# A nanobody against a fungal acylphosphatase

Target, an acylphosphatase from Phanerochaetaceae: MALKSIEFSVSGLVQGVGYRYFVKGVARAEGLVGWVKNDPAGHVIGMAQGDGTAVETLKRELSIGPQHAKVTKVEVKSETSIDRLQFSSFNITY

Starting nanobody: QVQLQESGGGLVQPGGSLRLSCTASESLSSIYVVGWYRQISGKERELVARIRLRDGGTDYSDSVKGRFTITRDNTKNTVYLQMNSLKRGDTAVYYCNAYAFIGLKYYEIWGQGTQVTVSS

Backbone model:
Amino acid sequence: MALKSIEFSVSGLVQGVGYRYFVKGVARAEGLVGWVKNDPAGHVIGMAQGDGTAVETLKRELSIGPQHAKVTKVEVKSETSIDRLQFSSFNITY
Amino acid sequence: QVQLQESGGGLVQPGGSLRLSCTASESLSSIYVVGWYRQISGKERELVARIRLRDGGTDYSDSVKGRFTITRDNTKNTVYLQMNSLKRGDTAVYYCNAYAFIGLKYYEIWGQGTQVTVSS
Repeated sequence: MALKSIEFSVSGLVQGVGYRYFVKGVARAEGLVGWVKNDPAGHVIGMAQGDGTAVETLKRELSIGPQHAKVTKVEVKSETSIDRLQFSSFNITY
Repeated sequence: QVQLQESGGGLVQPGGSLRLSCTASESLSSIYVVGWYRQISGKERELVARIRLRDGGTDYSDSVKGRFTITRDNTKNTVYLQMNSLKRGDTAVYYCNAYAFIGLKYYEIWGQGTQVTVSS
């Protein structure tokens, strides 16, 4: 099982629409660990780690978002192979 | 308040087949993924198979690949697990599990389980 770590930034109408809860729900359902938060520029940013297939699933779900979101861009700022998970769960941070 | 109801468990001989059903109390459109997990006596609950409802993508544990098939029927709000070529090692309580998004809330939901016994 190959573990991956990604850092991401999501642009669009993504704050105030439940986007972080959507990301947390997908991540936990897929067995991913990490974090997600709003940034001051209006983006949603985060890090996700886990099985490579689960990471690819999250990337697809990030481009869609919850019902009221309008995603204009998903940027994967880094994607690396890792030896072990660096978090114990997936949480919204501030 | 999505509820899951399992059915289809029972006693079967080695090499036999069973089909498990998991019916959701609400439309599958609010559900992200439905899965079957099993608990073999004395062991922790383990993934058997699951299906993502947006795109139909599936995951199977290695121990069931080629023998079990997960499918869905959106018109009946039901997910099926077809279990073929059953072995004694498949004896377990099988649980349906779902992750659902309702409004801004996220729910993990478990069924009560159905017993599958493979015995000669």

The site spans two target helices, one running through Tyr21 to Glu30 and the other through Thr53 to Ile64, with Gly18 in a nearby loop. Numbering is sequential along each chain and follows no antibody scheme.

Every structure and binding effect here is predicted by computer, not measured. Each mutant is built from and compared with the template, the best nanobody so far.

## The binder's CDR1 tyrosine

Is Y32H/L104I harmful or helpful? Tyr32 lies against the target's Val26, Ala29, Glu30 and Glu61 and hydrogen-bonds to Glu30, while Leu104 in CDR3 grazes the target's Val17, Gly18 and Tyr21.

Prediction: Very harmful, apparently. The mutant has no reliable placement on the target. Histidine is shorter than tyrosine and may fail to bridge the helices, though either mutation could be responsible.

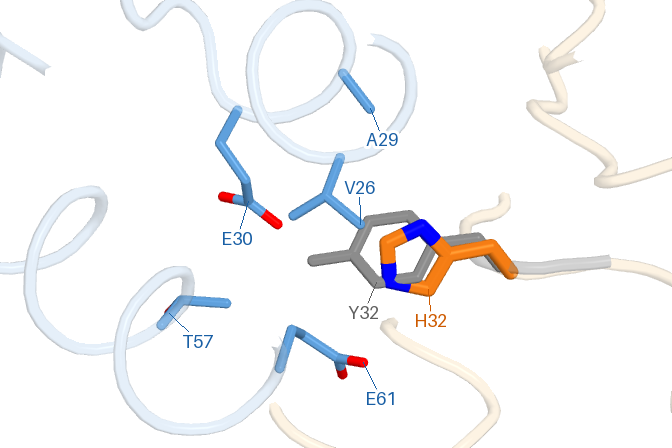
Y32H laid onto the template's pose near target Val26, Glu30 and Glu61, with the old side chain gray, the new one orange and target residues blue. Each close-up shows one of several predicted models, with close polar atoms joined by dashes; the text goes by what most predictions agree on, which may be fewer bonds.

Would Y32S/Y99I hurt how this binder sticks? It replaces Tyr32 along with Tyr99, a CDR3 ring resting on the target's Arg28 and Ala29.

Prediction: Yes, it should hurt badly. The binding position again becomes uncertain. Serine keeps a hydroxyl but lacks tyrosine's reach, and losing both rings probably removes much of the buried surface.

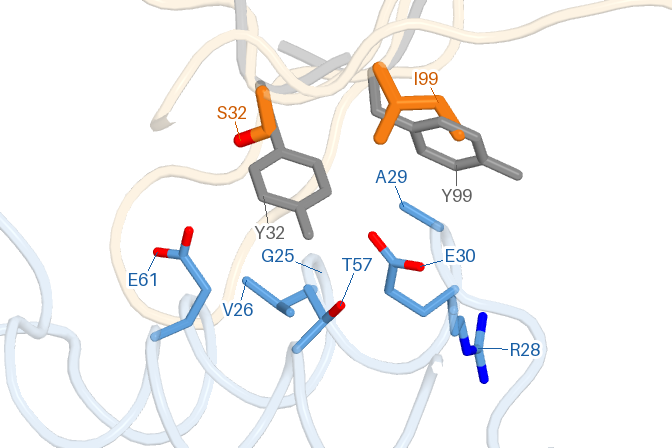
Y32S/Y99I laid onto the template's pose near target Arg28, Ala29 and Glu30.

Which label fits Y32A/R50M: beneficial, detrimental or neutral? Like Tyr32, Arg50 in CDR2 meets the target's Glu30. It forms a salt bridge there and also hydrogen-bonds to the backbone of target Ala29.

Prediction: Strongly detrimental. No dependable binding arrangement emerges. Neither new side chain can donate a hydrogen bond, so Glu30 presumably loses two polar partners at once.

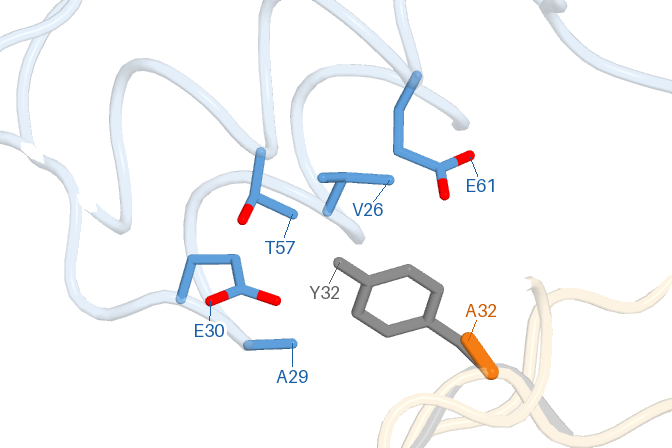
Y32A laid onto the template's pose near target Val26, Ala29 and Glu30.

## The binder's CDR3 face and CDR2

Does G57S/Y99W harm or help? Gly57 in CDR2 has no lasting contact with the target, and Tyr99 covers the target's Arg28 and Ala29.

Prediction: It helps, apparently, and this mutant becomes the template. Trp99 covers the same residues, while Ser57 stays clear of the target. The binder's Leu104 settles against target Tyr21, and its Phe101 leaves target Phe22. The broader indole may suit the flat patch formed by alanine and the arginine's hydrocarbon stem, but a contribution from Ser57 cannot be excluded.

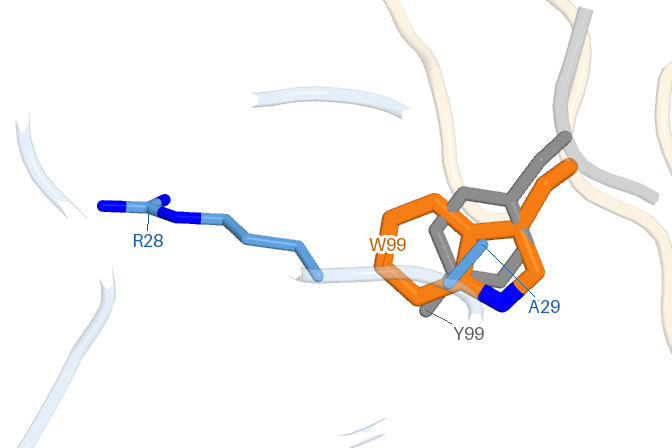
Y99W beside target Arg28 and Ala29.

Should R50L/F101Y be expected to weaken binding? In this template Arg50 hydrogen-bonds to the backbone of target Ala29, and Phe101 lies over target Gly25 and Val26.

Prediction: Yes, by a wide margin. The mutant cannot be placed with confidence. Leucine's side chain cannot make that hydrogen bond, and tyrosine brings a hydroxyl to a nonpolar patch; either might be costly.

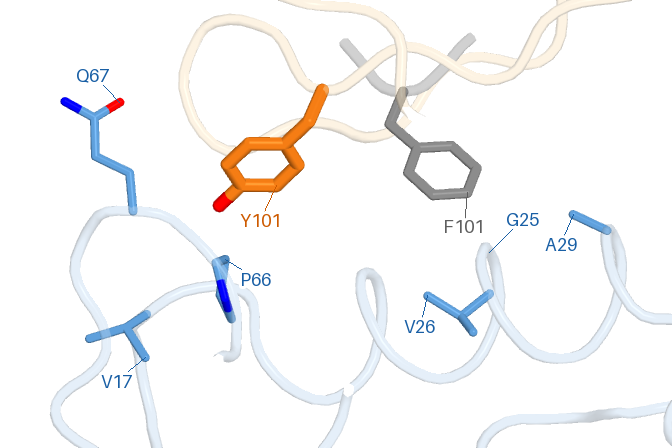
F101Y among target residues including Gly25, Val26 and Ala29.

Is V33I/Y106I beneficial, detrimental or neutral? Val33 in CDR1 only brushes the target's Ala29. Tyr106 in CDR3 rests against target Lys24, Gly25 and Arg28, with a hydrogen bond to Arg28.

Prediction: Beneficial, so both mutations join the template. Ile33 lightly touches target Ala29 and Glu30, Ile106 sits against Gly25 and Arg28, and the binder's Phe101 regains target Phe22. A compact side chain at 106 may let CDR3 seat better, or Ile33 may fill spare room; the pair does not separate these ideas.

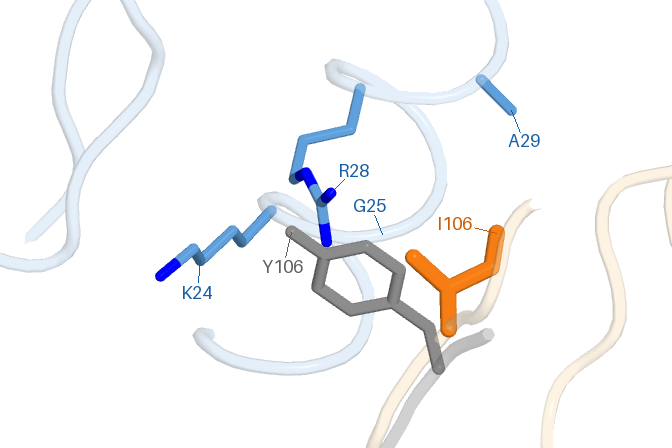
Y106I beside target Lys24, Gly25, Arg28 and Ala29.

Is F101L/L104M a change for better or worse? Phe101 now touches the target's Phe22 and Gly25, and Leu104 leans on its Tyr21.

Prediction: For worse, apparently. Met104 keeps Tyr21, but Leu101 retains only Gly25, and the binder's Ile106 slips off target Arg28. Glycine leaves a helix surface open, and a flat ring probably covers it and reaches Phe22 better than leucine does. Met104 may share the blame.

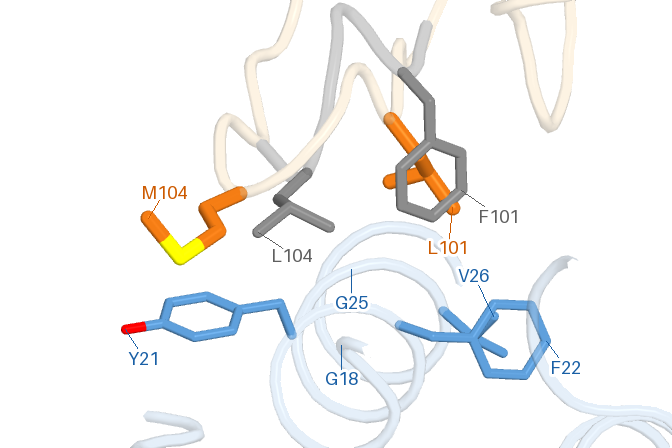
F101L/L104M beside target Tyr21, Phe22 and Gly25.

Would R50Y/S57W loosen the modelled grip? Arg50 forms a salt bridge with the target's Glu30, and Ser57 just grazes its Arg60.

Prediction: Yes, severely. The model finds no convincing way to dock this mutant. Tyrosine gives up the positive charge, and two bulky rings may crowd CDR2 against the target.

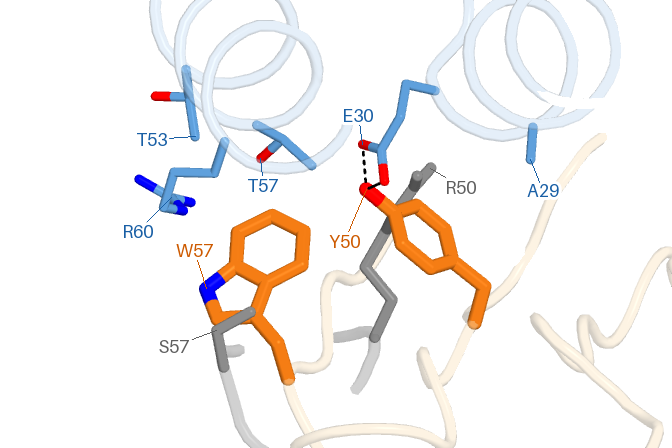
R50Y/S57W near target Glu30, Thr53, Thr57 and Arg60.

How would you label R50K/W99L: beneficial, detrimental or neutral? Arg50 pairs with target Glu30, and Trp99 spreads over target Arg28 and Ala29.

Prediction: Highly detrimental. Lys50 hydrogen-bonds to the Ala29 backbone instead of pairing with Glu30, and Leu99 touches Gly25 and Ala29 but not Arg28. The binder's Ile106 gains target Tyr21, while its Tyr32, Arg52 and Leu104 lose their packing against Glu30, Thr57 and Tyr21, respectively. The smaller side chains seem to let the whole interface shift.

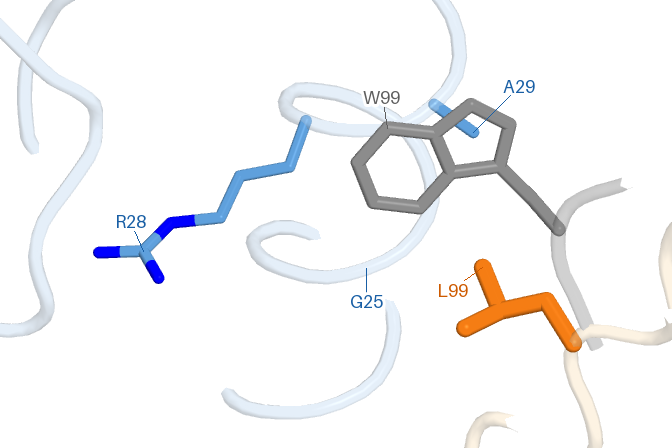
W99L beside target Gly25, Arg28 and Ala29.

Is R50K/F101I harmful or helpful? Here Arg50, the partner of target Glu30, changes together with Phe101, which covers target Phe22 and Gly25.

Prediction: Very harmful, apparently. Lys50 keeps the salt bridge, but Ile101 trades Phe22 for Val26, and the binder's Ile106 moves from target Arg28 to Lys24. Keeping the charge pair is not enough to save this mutant. Arginine's broad tip, phenylalanine's ring or both may matter.

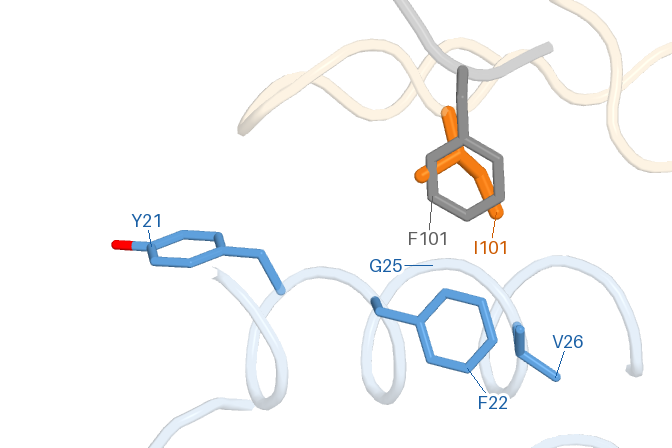
F101I beside target Tyr21, Phe22, Gly25 and Val26.

## The binder's loops around target Glu30

Is D55N/D59N expected to hurt binding? Both aspartates are in CDR2: Asp55 brushes the target's Arg60, and Asp59 sits near the like-charged Glu30.

Prediction: Yes, it should hurt. Asn55 still brushes Arg60, and Asn59 grazes target Thr53. The binder's Leu104 gains target Gly18, while its Ile106 loses Arg28. Removing a repulsion ought to help, so the contacts explain this poorly. Perhaps Asp55's attraction to Arg60 matters, or the aspartates steady the binder's own arginines.

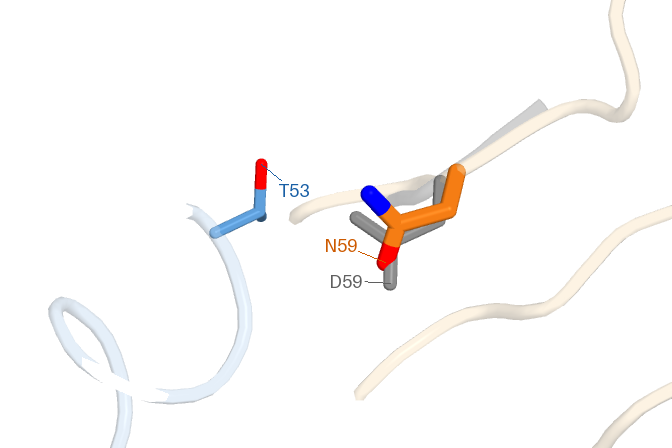
D59N beside target Thr53.

Beneficial, detrimental or neutral: which describes Y32S/L104I? Tyr32 contacts the target's Val26, Ala29 and Glu30, hydrogen-bonding to the last, and Leu104 rests on its Tyr21.

Prediction: Strongly detrimental. The mutant's position on the target is unresolved. As on the starting template, removing the Tyr32 ring is the likelier cause, though Ile104 may contribute.

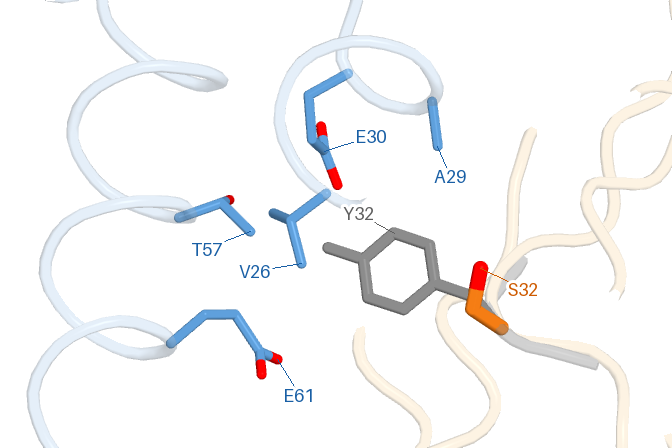
Y32S laid onto the template's pose near target Val26, Ala29 and Glu30.

Does I33L/R52Y help or harm? Ile33 lightly touches the target's Ala29 and Glu30. Arg52 in CDR2 makes a salt bridge to Glu30 and lies along target Thr57.

Prediction: It harms, apparently. Leu33 keeps the same light contacts, and Tyr52 meets both Glu30 and Thr57, with a hydrogen bond replacing the salt bridge. The binder's Tyr32 no longer presses against Glu30, and its Asp59 is no longer close to it. A neutral donor is probably only a partial substitute for arginine.

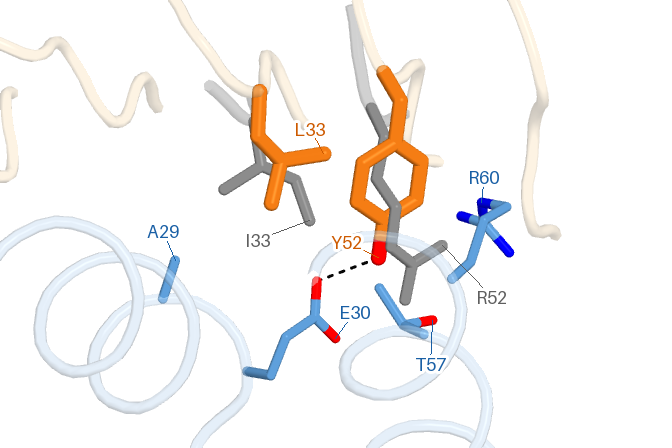
I33L/R52Y beside target Ala29, Glu30, Thr57 and Arg60.

Would D59E/W99R reduce predicted binding? Asp59 is near the target's Glu30, and Trp99 lies over its Arg28 and Ala29.

Prediction: Yes, sharply. No trustworthy pose remains. Arg99 would face the target's Arg28 and Glu59 would extend toward its Glu30, so like charges may repel at both places, on top of the loss of the indole.

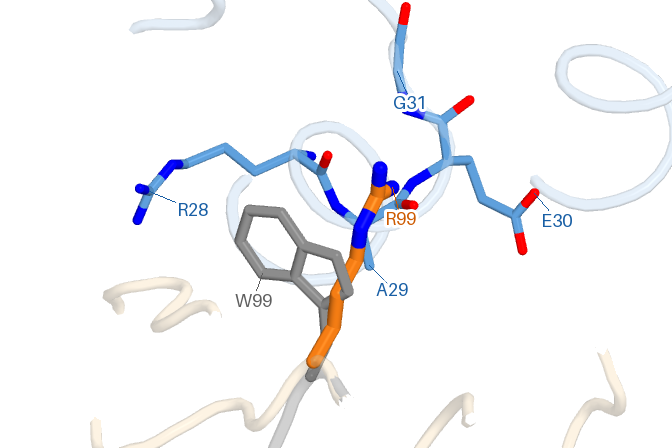
W99R laid onto the template's pose near target Arg28, Ala29 and Glu30.

Which label suits R52A alone: beneficial, detrimental or neutral? Arg52 pairs with target Glu30 and rests against target Thr57.

Prediction: Highly detrimental. Ala52 has no lasting target contact. The binder's Tyr32 again loses its packing against Glu30, and Asp59 ends up farther from that glutamate. This single mutation shows that the model depends on Arg52, probably for both charge and reach, since the mutant with tyrosine here suffers less.

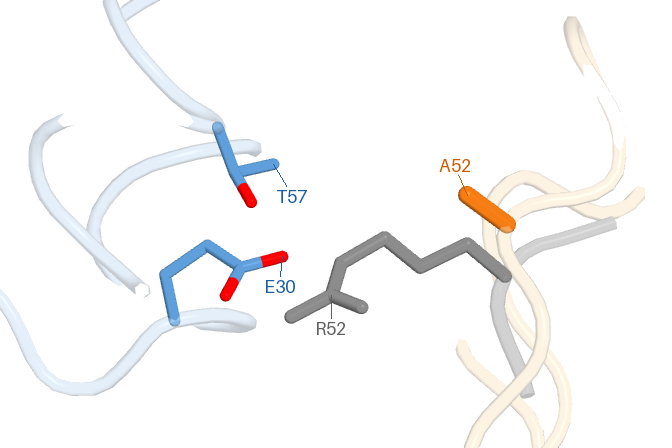
R52A near target Glu30 and Thr57.

Is Y32N harmful or helpful? Tyr32 covers the target's Val26, Ala29 and Glu30 and donates a hydrogen bond to Glu30.

Prediction: Very harmful, apparently. This mutation alone leaves the binder without a credible pose. Asparagine can form hydrogen bonds, but like histidine, serine and alanine, it presumably cannot match tyrosine's combination of length and packing surface.

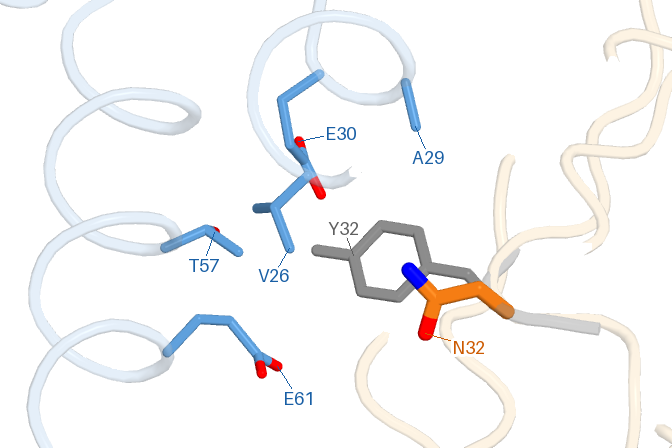
Y32N laid onto the template's pose near target Val26, Glu30 and Glu61.

Would R50H/W99M hurt the modelled interaction? Arg50 holds a salt bridge to target Glu30, and Trp99 covers target Arg28 and Ala29.

Prediction: Yes, greatly. His50 makes no persistent target contact, and Met99 keeps only Ala29. The binder's Tyr32 stops pressing on Glu30, and its Ile106 shifts from target Arg28 to Lys24. Histidine is probably too short and too weakly charged, and methionine too narrow, though their shares are unknown.

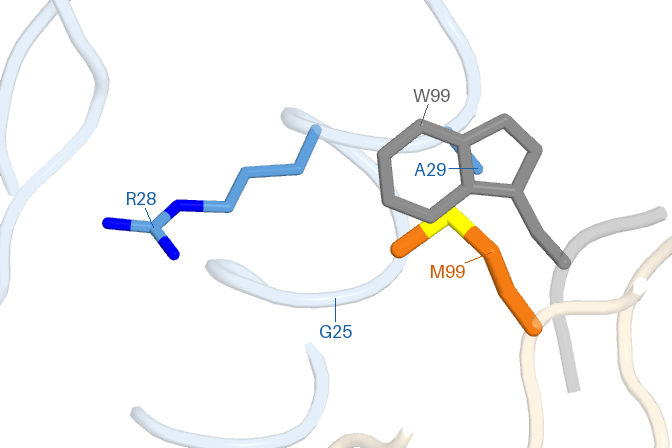
W99M beside target Gly25, Arg28 and Ala29.

Is L53I beneficial, detrimental or neutral? Leu53 sits in CDR2 between the binder's Arg52 and Arg54 and has no lasting contact with the target.

Prediction: Beneficial, and it is carried forward. Ile53 stays away from the target too, so contacts do not explain the gain. Its branched side chain may steady the loop that presents the two arginines.

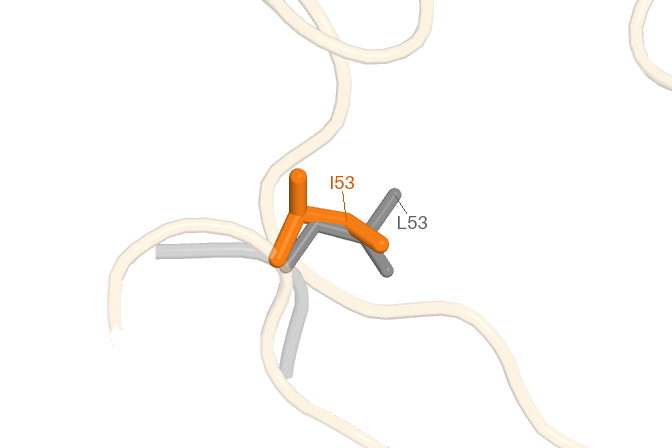
L53I, with no target residue close enough to be drawn.

## What the target wants from a binder

The best design carries V33I/L53I/G57S/Y99W/Y106I. It has a confidently modelled interface and is predicted to be far better than the starting nanobody.

Final sequence: QVQLQESGGGLVQPGGSLRLSCTASESLSSIYIVGWYRQISGKERELVARIRIRDGSTDYSDSVKGRFTITRDNTKNTVYLQMNSLKRGDTAVYYCNAWAFIGLKIYEIWGQGTQVTVSS

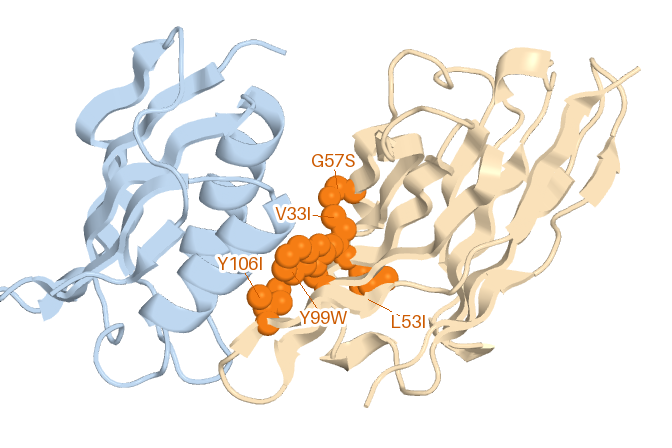
The whole final complex, with the target pale blue, the binder pale orange and side chains that differ from the start as orange spheres.

The predictions favor surrounding the target's Glu30 with long hydrogen-bond donors. The binder's Tyr32 bonds to it while lying against target Val26, Ala29 and Glu61, and its Arg50 and Arg52 both form salt bridges with it. Single mutations establish the modelled importance of Tyr32 and Arg52. Every mutant lacking Arg50 also fares far worse, though each carries a second mutation. The binder's Arg54 pairs with target Glu61 and touches Ile64, but is never varied.

Along the first target helix, the predictions favor largely nonpolar CDR3 side chains: Trp99 over target Arg28 and Ala29, Phe101 over Phe22 and Gly25, Leu104 against Tyr21, and Ile106 against Gly25, with its backbone hydrogen-bonded to Arg28. These preferences come from paired mutations and are less certain. Isoleucine is favored at binder position 53, away from the target.

The predictions argue against shrinking Tyr32, replacing Arg50 or Arg52, swapping the rings at 99 and 101 for nonaromatic side chains, or placing a positive charge opposite target Arg28. They also caution against neutralizing the binder's Asp55 and Asp59 together, even though Asp59 lies near a like charge.